Substitutions in a minibinder against an AbiEi antitoxin domain protein

The target is an AbiEi antitoxin C-terminal domain-containing protein from Microbacteriaceae.

Target sequence: MSPRLAPVLSVLDLPLAELCSARLDGEVYEVDACYSPVDELASPWLRAAALAAQVPSRLIAERSTAAWVHGAVRTPPRTHEYCVDSVARCHPPALRNVRIREVVLDERDTVVLAGLRVTTPLRTLCDIARTVADFTPAHEAACLGLLALPGVTDAAARQHLAASGALPDKRRALARLETLARRTPSSDRTDDGPAADPVSLR

Starting binder sequence: SVKREKMRAAAEALAEAVAEELRERNPDRDIEPVLYLIPYPDEDDPEINYAALIIISMDGETVLEIFKRPKKN

This is the structural model for those sequences.
């Protein structure tokens, strides 16, 4: 029997202001914290800034990591995923819980957020659909979250795959996109999922 | 740097306090905090300040994001 999980706890469900102003080890802390639902404030910018501080600038966030940065999922992956241009091999310091692969990238497939290079939402969707061998419900949720972002549609993803030439696993990606489209039948809503706006906090 | 380690310690203490509160209210759930340190320049200070992003999950699902800023001097 699986208990029913609340998808997100509201900050109103916790006396967090009291916790943040409570004394810790005999010192008074004033905590200057900004609490928000995952999808309202600078979350993509803050998530990107957090990752940019931890990795060399040559690394490009991809797949599950990029999906988290863009706000397609609320939980960071246990193992962050990056890629590098195949000719710019990176010898990162002893990073834990990261996976790096070498790829060929078009400049149009990346953006820079808060100093982090990250694959576009559309490229991210196509990469997950194409490159993941064991496609779990978590991968499906990430893909559905990406499809909810502005400019990410089933048609655009199919066009992106078609324009990419002879990629491996393209048929697998198309089959996965078809299955995902059956799970999102309300694609004609005009106000479907407001865009997560990047917020400049600097 | 001294400022980095000061923010790390403060953010870890905050993350632990919040996680303990969540465990108390949800004794059968798996509560896991994750901490990221972010350079946070202050226009009035030549030394780099730091902020922290704390992400707390319950049974593998994020339930809170906390952004802790350094005090402005």
């Amino acid at each position: 029997m699986s208990p029913r999980l609340a998808p997100v706890l509201s900050v109103l469900d916790l006396p967090l202001a009291e916790l943040c102003s409570a004394r810790l080890d005999g010192e008074v802390y004033e905590v200057d914290a900004c609490y928000s639902p995952v999808d309202e404030l600078a979350s993509p910018w803050l998530r990107a800034a957090a990752l940019a501080a931890q990795v060399p600038s040559r690394l490009i966030a991809e797949r599950s990591t990029a999906a988290w940065v863009h706000g397609a999922v609320r939980t960071p992956p246990r193992t962050h995923e990056y890629c590098v241009d195949s000719v710019a091999r990176c010898h990162p310091p002893a990073l834990r819980n990261v996976r790096i692969r070498e790829v060929v990238l078009d400049e149009r497939d990346t953006v820079v957020l808060a100093g982090l290079r990250v694959t576009t939402p559309l490229r991210t969707l196509c990469d997950i659909a194409r490159t993941v061998a064991d496609f779990t419900p978590a991968h499906e949720a990430a893909c559905l979250g990406l499809l909810a972002l502005p400019g990410v549609t089933d048609a655009a993803a199919r066009q992106h795959l078609a324009a990419s030439g002879a990629l491996p696993d393209k048929r697998r990606a198309l089959a996965r996109l078809e299955t995902l489209a059956r799970r999102t039948p309300s694609s004609d809503r005009t106000d479907d999922g407001p865009a997560a706006d990047p917020v400049s906090l600097r | 740097s001294v400022k980095r380690e000061k923010m790390r310690a403060a953010a870890e203490a905050l993350a632990e306090a919040v996680a303990e509160e969540l465990r108390e209210r949800n004794p059968d759930r798996d509560i896991e905090p994750v901490l990221y340190l972010i350079p946070y320049p202050d226009e009035d200070d030549p030394e780099i300040n730091y902020a922290a992003l704390i992400i707390i999950s319950m049974d593998g699902e994020t339930v809170l994001e906390i952004f802790k800023r350094p005090k402005k001097n």

Every structure and every effect on binding described here is a computed prediction, not a measurement.

Round 1 tries Y36L in the binder's first strand, where Tyr36 rests against the target's Ala50, Leu51, Gln54 and Trp68 and hydrogen bonds to its His80. The substitution is predicted to reduce affinity sharply. The variant cannot be placed reliably on the target. Losing the ring and hydroxyl may cost more than this starting interface can absorb, and Tyr36 stays.

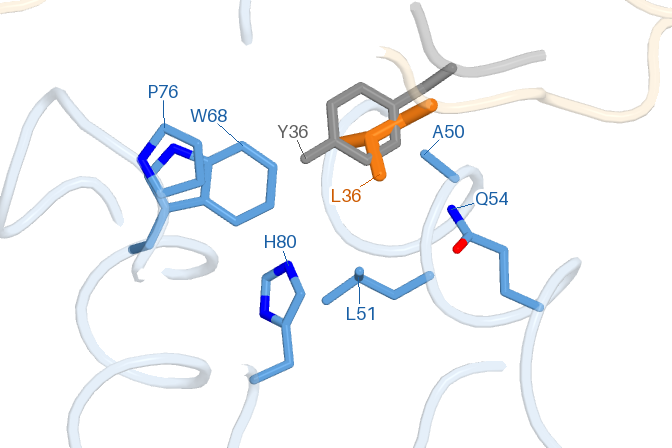
Y36L, with the old side chain in gray, the new one in orange, and target Ala50, Leu51, Gln54, Trp68 and His80 in blue. Each close-up shows one of several predicted models, with close polar atoms joined by dashes; the text goes by what most predictions agree on, which may be fewer bonds.

Round 2 makes R29I in a binder loop, where Arg29 only grazes the target's Arg4 and Leu5. This binder is expected to hold the target about as tightly as the start does. Its pose moves, and isoleucine finds no lasting partner, suggesting that neither side chain adds much. Arg29 is kept.

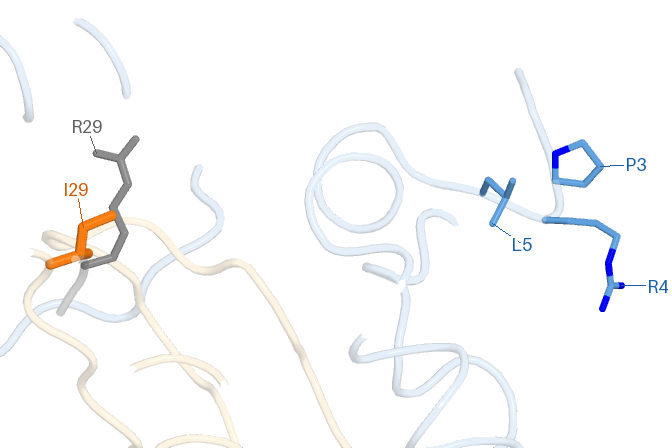
R29I near target Pro3, Arg4 and Leu5.

Round 3 puts A13M in the binder's first helix, where Ala13 brushes the target's Leu24. Carrying it, the binder is predicted to bind much like the start. The pose changes, but methionine makes no stable contact, so its extra greasy surface apparently goes unused. Ala13 remains.

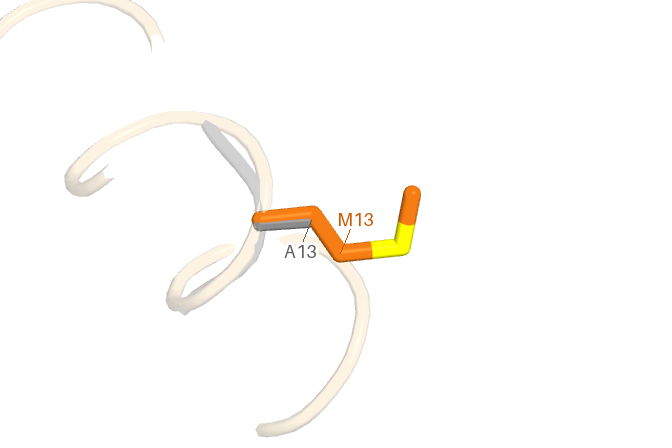
A13M, with the old binder overlaid on the new pose and no target residue near enough to draw.

Round 4 tests Y36Q, replacing the tyrosine beside the target's Trp68 and His80 with a flexible, polar side chain. In the prediction, this seems strongly unfavorable to binding. No dependable pose emerges. An amide can hydrogen bond, but probably suits this largely nonpolar patch poorly, and the starting design stands.

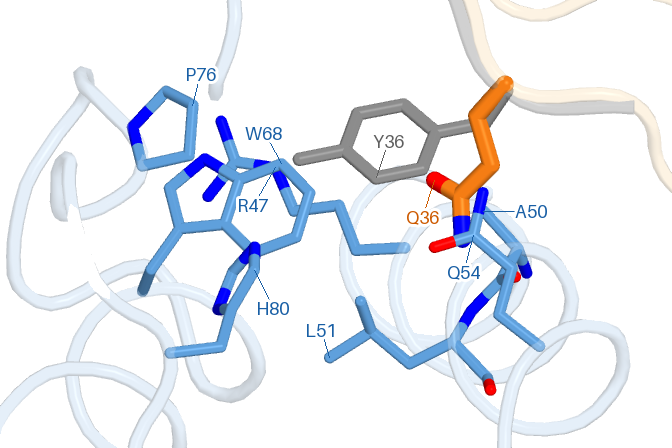
Y36Q overlaid on the earlier pose, among target Ala50, Leu51, Gln54, Trp68 and His80.

Round 5 introduces K68V in the binder's third strand, where Lys68 has no consistent contact with the target. The substitution is predicted to benefit binding. Val68 meets the target's Val31, and as the binder resettles, its Met7 and Lys71 reach that residue too, while its Lys6 meets target Tyr29. Valine favors strands and likely suits this nonpolar surface better than a charged lysine. K68V is carried forward.

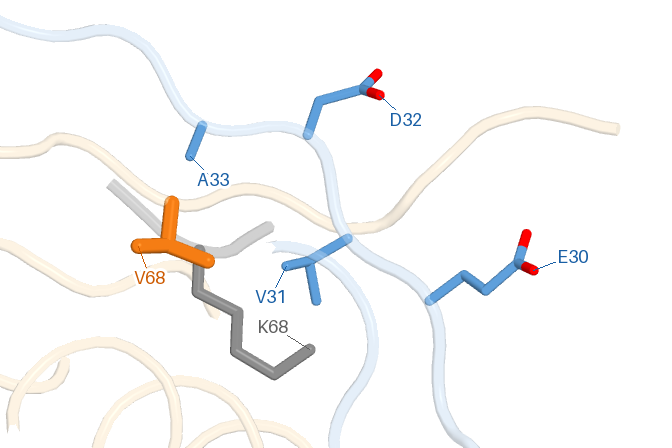
K68V beside target Glu30, Val31, Asp32 and Ala33.

Round 6 adds Y36V, again removing the ring that touches the target's Ala50, Leu51, Gln54, Trp68 and His80. The binder is modelled to bind about as readily as before. Val36 touches target Pro76 in an altered pose, where binder Val63 gains a backbone hydrogen bond to target Ser36. Tyrosine is thus dispensable here, though the contrast with leucine and glutamine could reflect either valine itself or the presence of K68V. The best design so far keeps Tyr36.

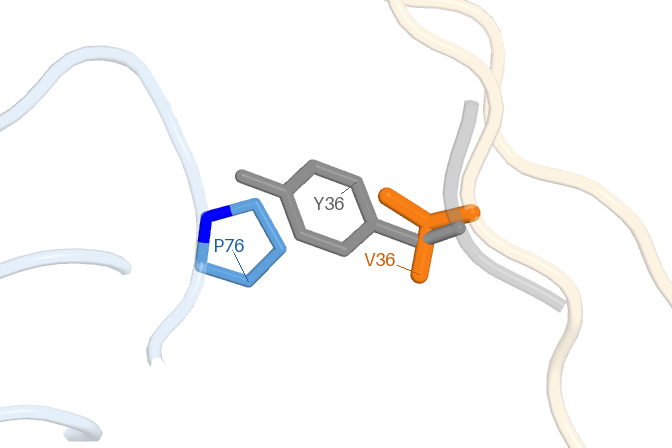
Y36V and target Pro76, with the old binder overlaid on the new pose.

Round 7 tries T62I in the binder's third strand. Thr62 lies against the target's loop residues Arg74 and Thr75 and hydrogen bonds to both. The computed effect is lower affinity. Isoleucine still touches both and reaches target Ser36, but those hydrogen bonds vanish, as does a salt bridge from binder Glu65 to target Arg47. Its bulk may hold the strand out of bonding position, and it is dropped.

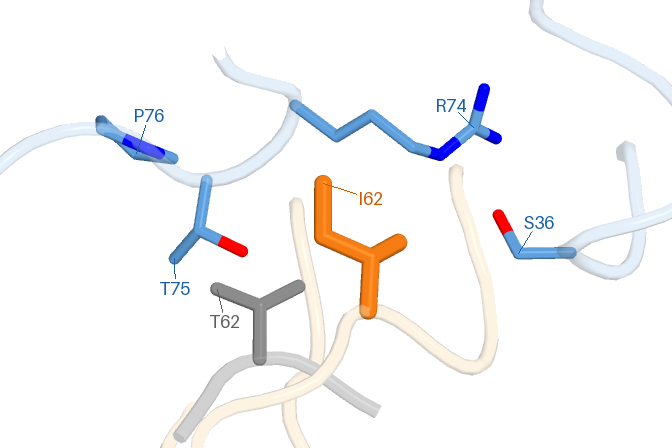
T62I with target Ser36, Arg74, Thr75 and Pro76.

Round 8 makes V68R, replacing the valine that leans on the target's Val31. This binder is predicted to hold the target more loosely. Arginine finds no steady partner, and the binder's helix loses contacts with target Tyr29 and Val31. As with lysine, a long charged side chain seems ill suited here, so Val68 stays.

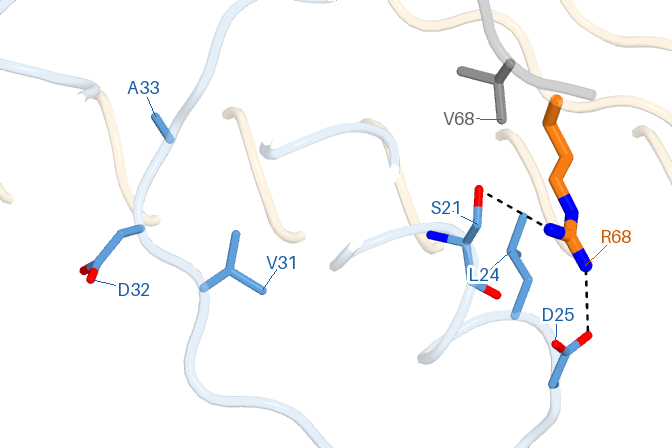
V68R near target Leu24, Asp25, Val31 and Asp32.

Round 9 tests T62A, trimming the threonine that hydrogen bonds to the target's Arg74 and Thr75. With it, the binder is predicted to bind far better than the best design so far. Ala62 still touches Thr75 and keeps its backbone hydrogen bond to it. In the adjusted pose, binder Leu14, Glu21 and Ile38 gain contacts with target Cys20, Leu19 and Leu46, respectively, though some others lapse. Taken with isoleucine, this suggests that small size matters more here than a hydroxyl. T62A joins K68V.

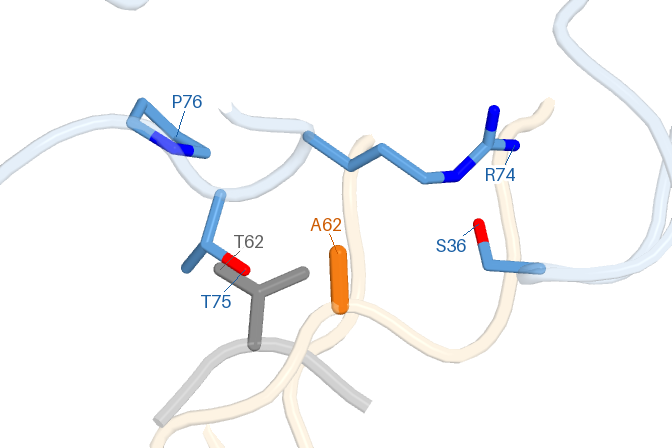
T62A with target Ser36, Arg74, Thr75 and Pro76.

Round 10 places L53Y in the binder's second strand, where Leu53 sits against the target's Ala42. In the model, this appears highly unfavorable to binding. The binder has no trustworthy placement, perhaps because a rigid tyrosine ring cannot fit where leucine does. Leu53 is retained.

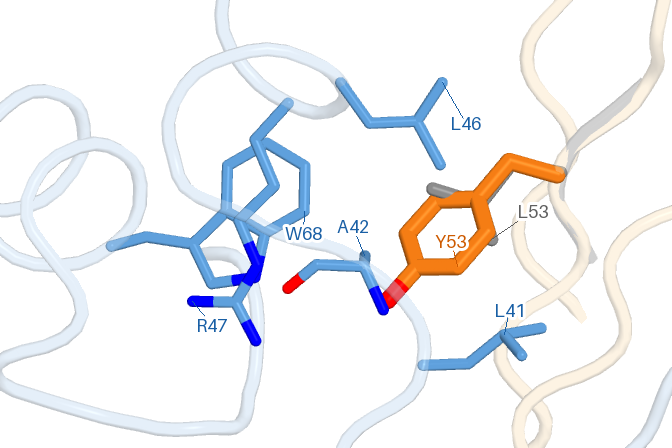
L53Y overlaid on the earlier pose, with target Leu41, Ala42, Leu46, Arg47 and Trp68.

Round 11 tries V63I in the binder's third strand. Val63 touches the target's Val11 and pairs backbone to backbone with its Ser36. The substitution is expected to be very detrimental to binding. No reliable pose is found, so contacts cannot explain why one extra carbon costs so much. Val63 stays.

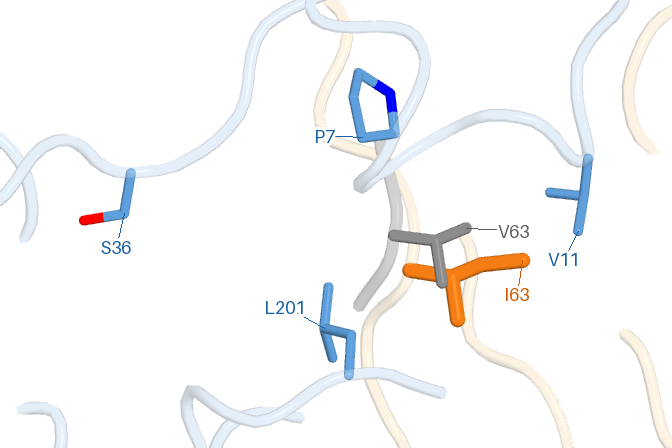
V63I near target Pro7, Val11 and Ser36.

Round 12 makes P39Q in the binder's first strand, where Pro39 rests on the target's Ala53. The binder is predicted to bind much as before. Glutamine only skims Ala53, while binder Tyr40 picks up target Trp45 and other contacts come and go. Gains and losses plausibly cancel, and Pro39 is kept.

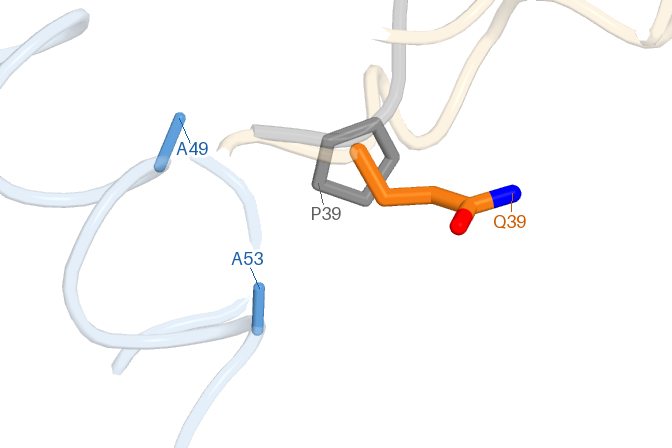
P39Q beside target Ala49 and Ala53.

Round 13 moves next door with I38M, where binder Ile38 covers the target's helical Leu46, Ala49 and Ala50. The change is computed to be roughly neutral for affinity. Methionine covers the same residues, suggesting that this patch accepts more than one hydrophobic shape. Ile38 remains.

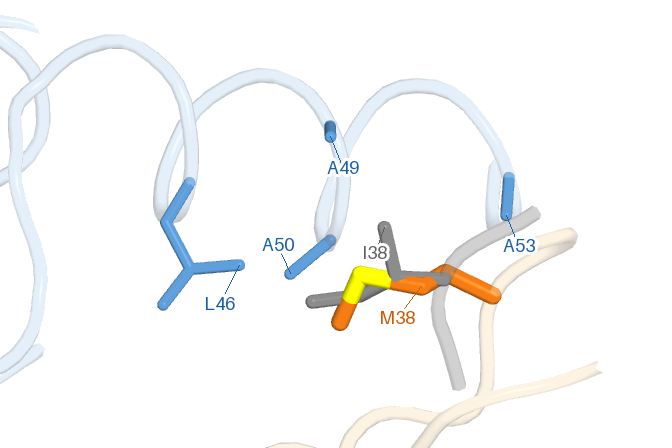
I38M against target Leu46, Ala49, Ala50 and Ala53.

Round 14 tests R25P in the binder's first helix, where Arg25 hydrogen bonds to the backbone of the target's Asp13. The predicted grip on the target is looser. Proline makes no lasting contact, and binder Leu22 loses touch with target Leu14. Proline cannot donate that hydrogen bond and may also distort the helix, so it is set aside.

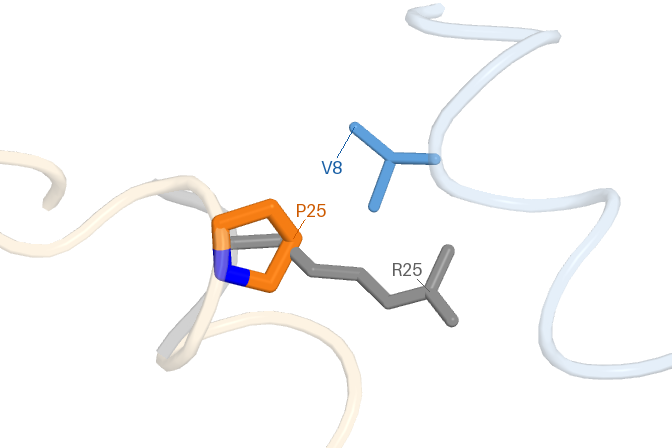
R25P and target Val8, with the old binder overlaid on the new pose.

Round 15 puts F67P in the binder's third strand. Phe67 lies on the target's Leu41 and Leu46 and shares a backbone hydrogen bond with its Asp32. Carrying proline, the binder is predicted to bind far worse than the best design so far. Pro67 keeps a backbone bond to Asp32 and touches target Cys34 and Leu46, but misses Leu41, and binder Val63 loses its bond to target Ser36. Both the missing ring and a strained strand could contribute. Phe67 stays.

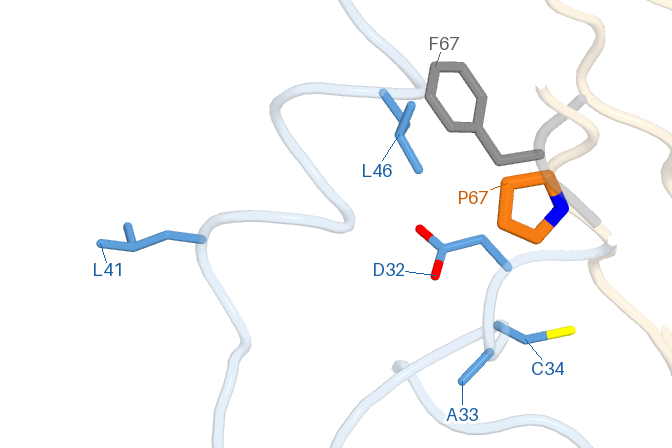
F67P with target Asp32, Cys34, Leu41 and Leu46.

Round 16 tries V63L, revisiting the valine that meets the target's Val11 and Ser36. In the prediction, this seems inconsequential for binding. Leucine preserves both interactions. Since it is the same size as isoleucine, branching rather than bulk may explain their different results. The design keeps Val63.

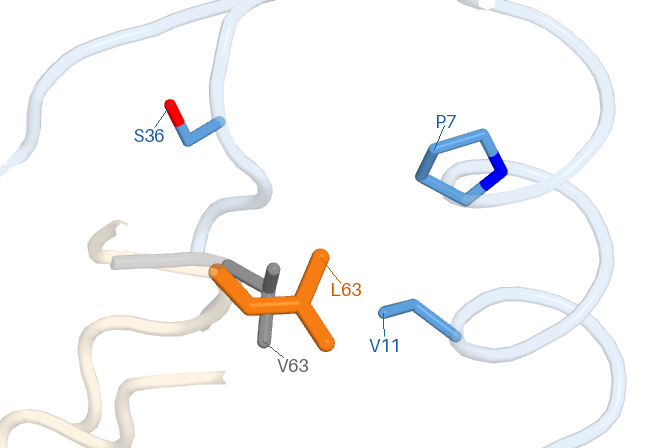
V63L near target Pro7, Val11 and Ser36.

Round 17 introduces L22Y in the binder's first helix, where Leu22 nestles against the target's Val11 and Leu14. It is predicted to harm binding severely. Tyrosine holds no stable contact, the pose moves, and the helix loses contacts with target Leu14, Cys20 and Arg23. The larger ring probably dislodges the helix, and Leu22 is retained.

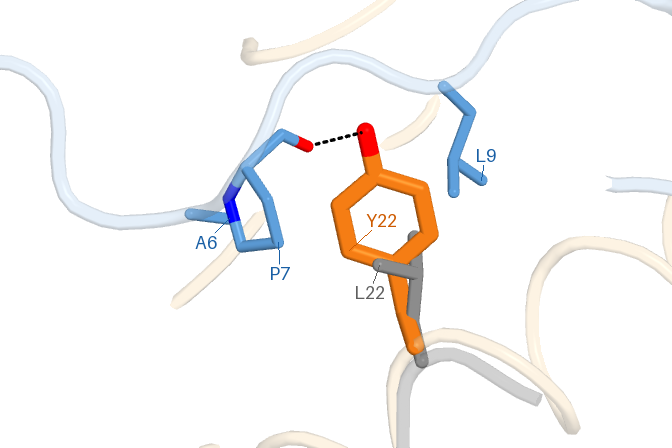
L22Y with target Ala6, Pro7 and Leu9, the old binder overlaid on the new pose.

Round 18 makes A10S in the same helix, where binder Ala10 touches the target's Tyr29. The binder is now predicted to bind more readily. Ser10 still touches Tyr29, with no new hydrogen bond evident. Elsewhere, binder Glu65 comes near the like-charged target Glu40, and binder Lys71 leaves target Glu27. These contacts do not explain the gain. A10S is kept.

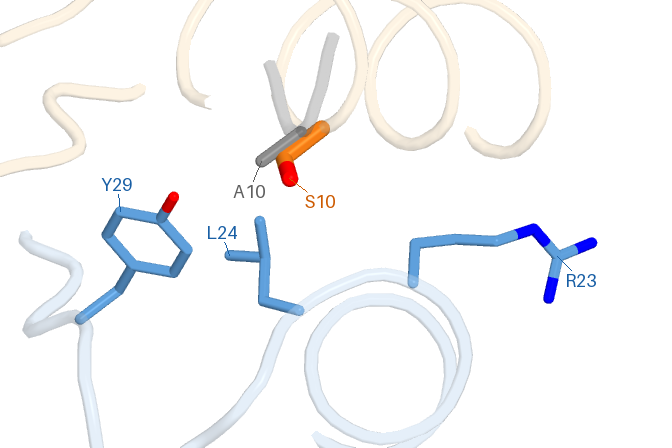
A10S beside target Arg23, Leu24 and Tyr29.

The best design overall is A10S/T62A/K68V, which has a confidently modelled interface and is predicted to bind far better than the start.

Final binder sequence: SVKREKMRASAEALAEAVAEELRERNPDRDIEPVLYLIPYPDEDDPEINYAALIIISMDGEAVLEIFVRPKKN

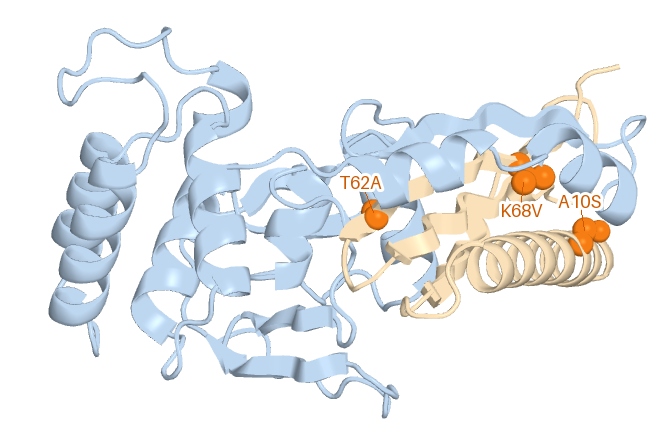
The final complex, with the target in pale blue, the binder in pale orange and the A10S/T62A/K68V side chains as orange spheres.

Against this target, the predictions favor a binder whose third strand and following loop pair with the target's backbone from Val28 to Ser36. Along that strand, they prefer a small alanine at position 62 beside target Thr75, valine or leucine at 63, phenylalanine at 67 over target Leu41 and Leu46, and a nonpolar valine at 68. They disfavor isoleucine at 62 or 63, proline at 67, and lysine or arginine at 68.

On the binder's helix, they favor Leu22 over tyrosine against target Val11 and Leu14, Arg25 over proline beside target Asp13, and, for unclear reasons, serine at 10. Binder Tyr36, Ile38 and Leu53 cover further, mostly nonpolar target surface. Position 38 also takes methionine, but 53 does poorly with tyrosine. Tyrosine is the safest choice at 36, where valine is tolerated alongside Val68, while leucine and glutamine, tried only without it, fare badly.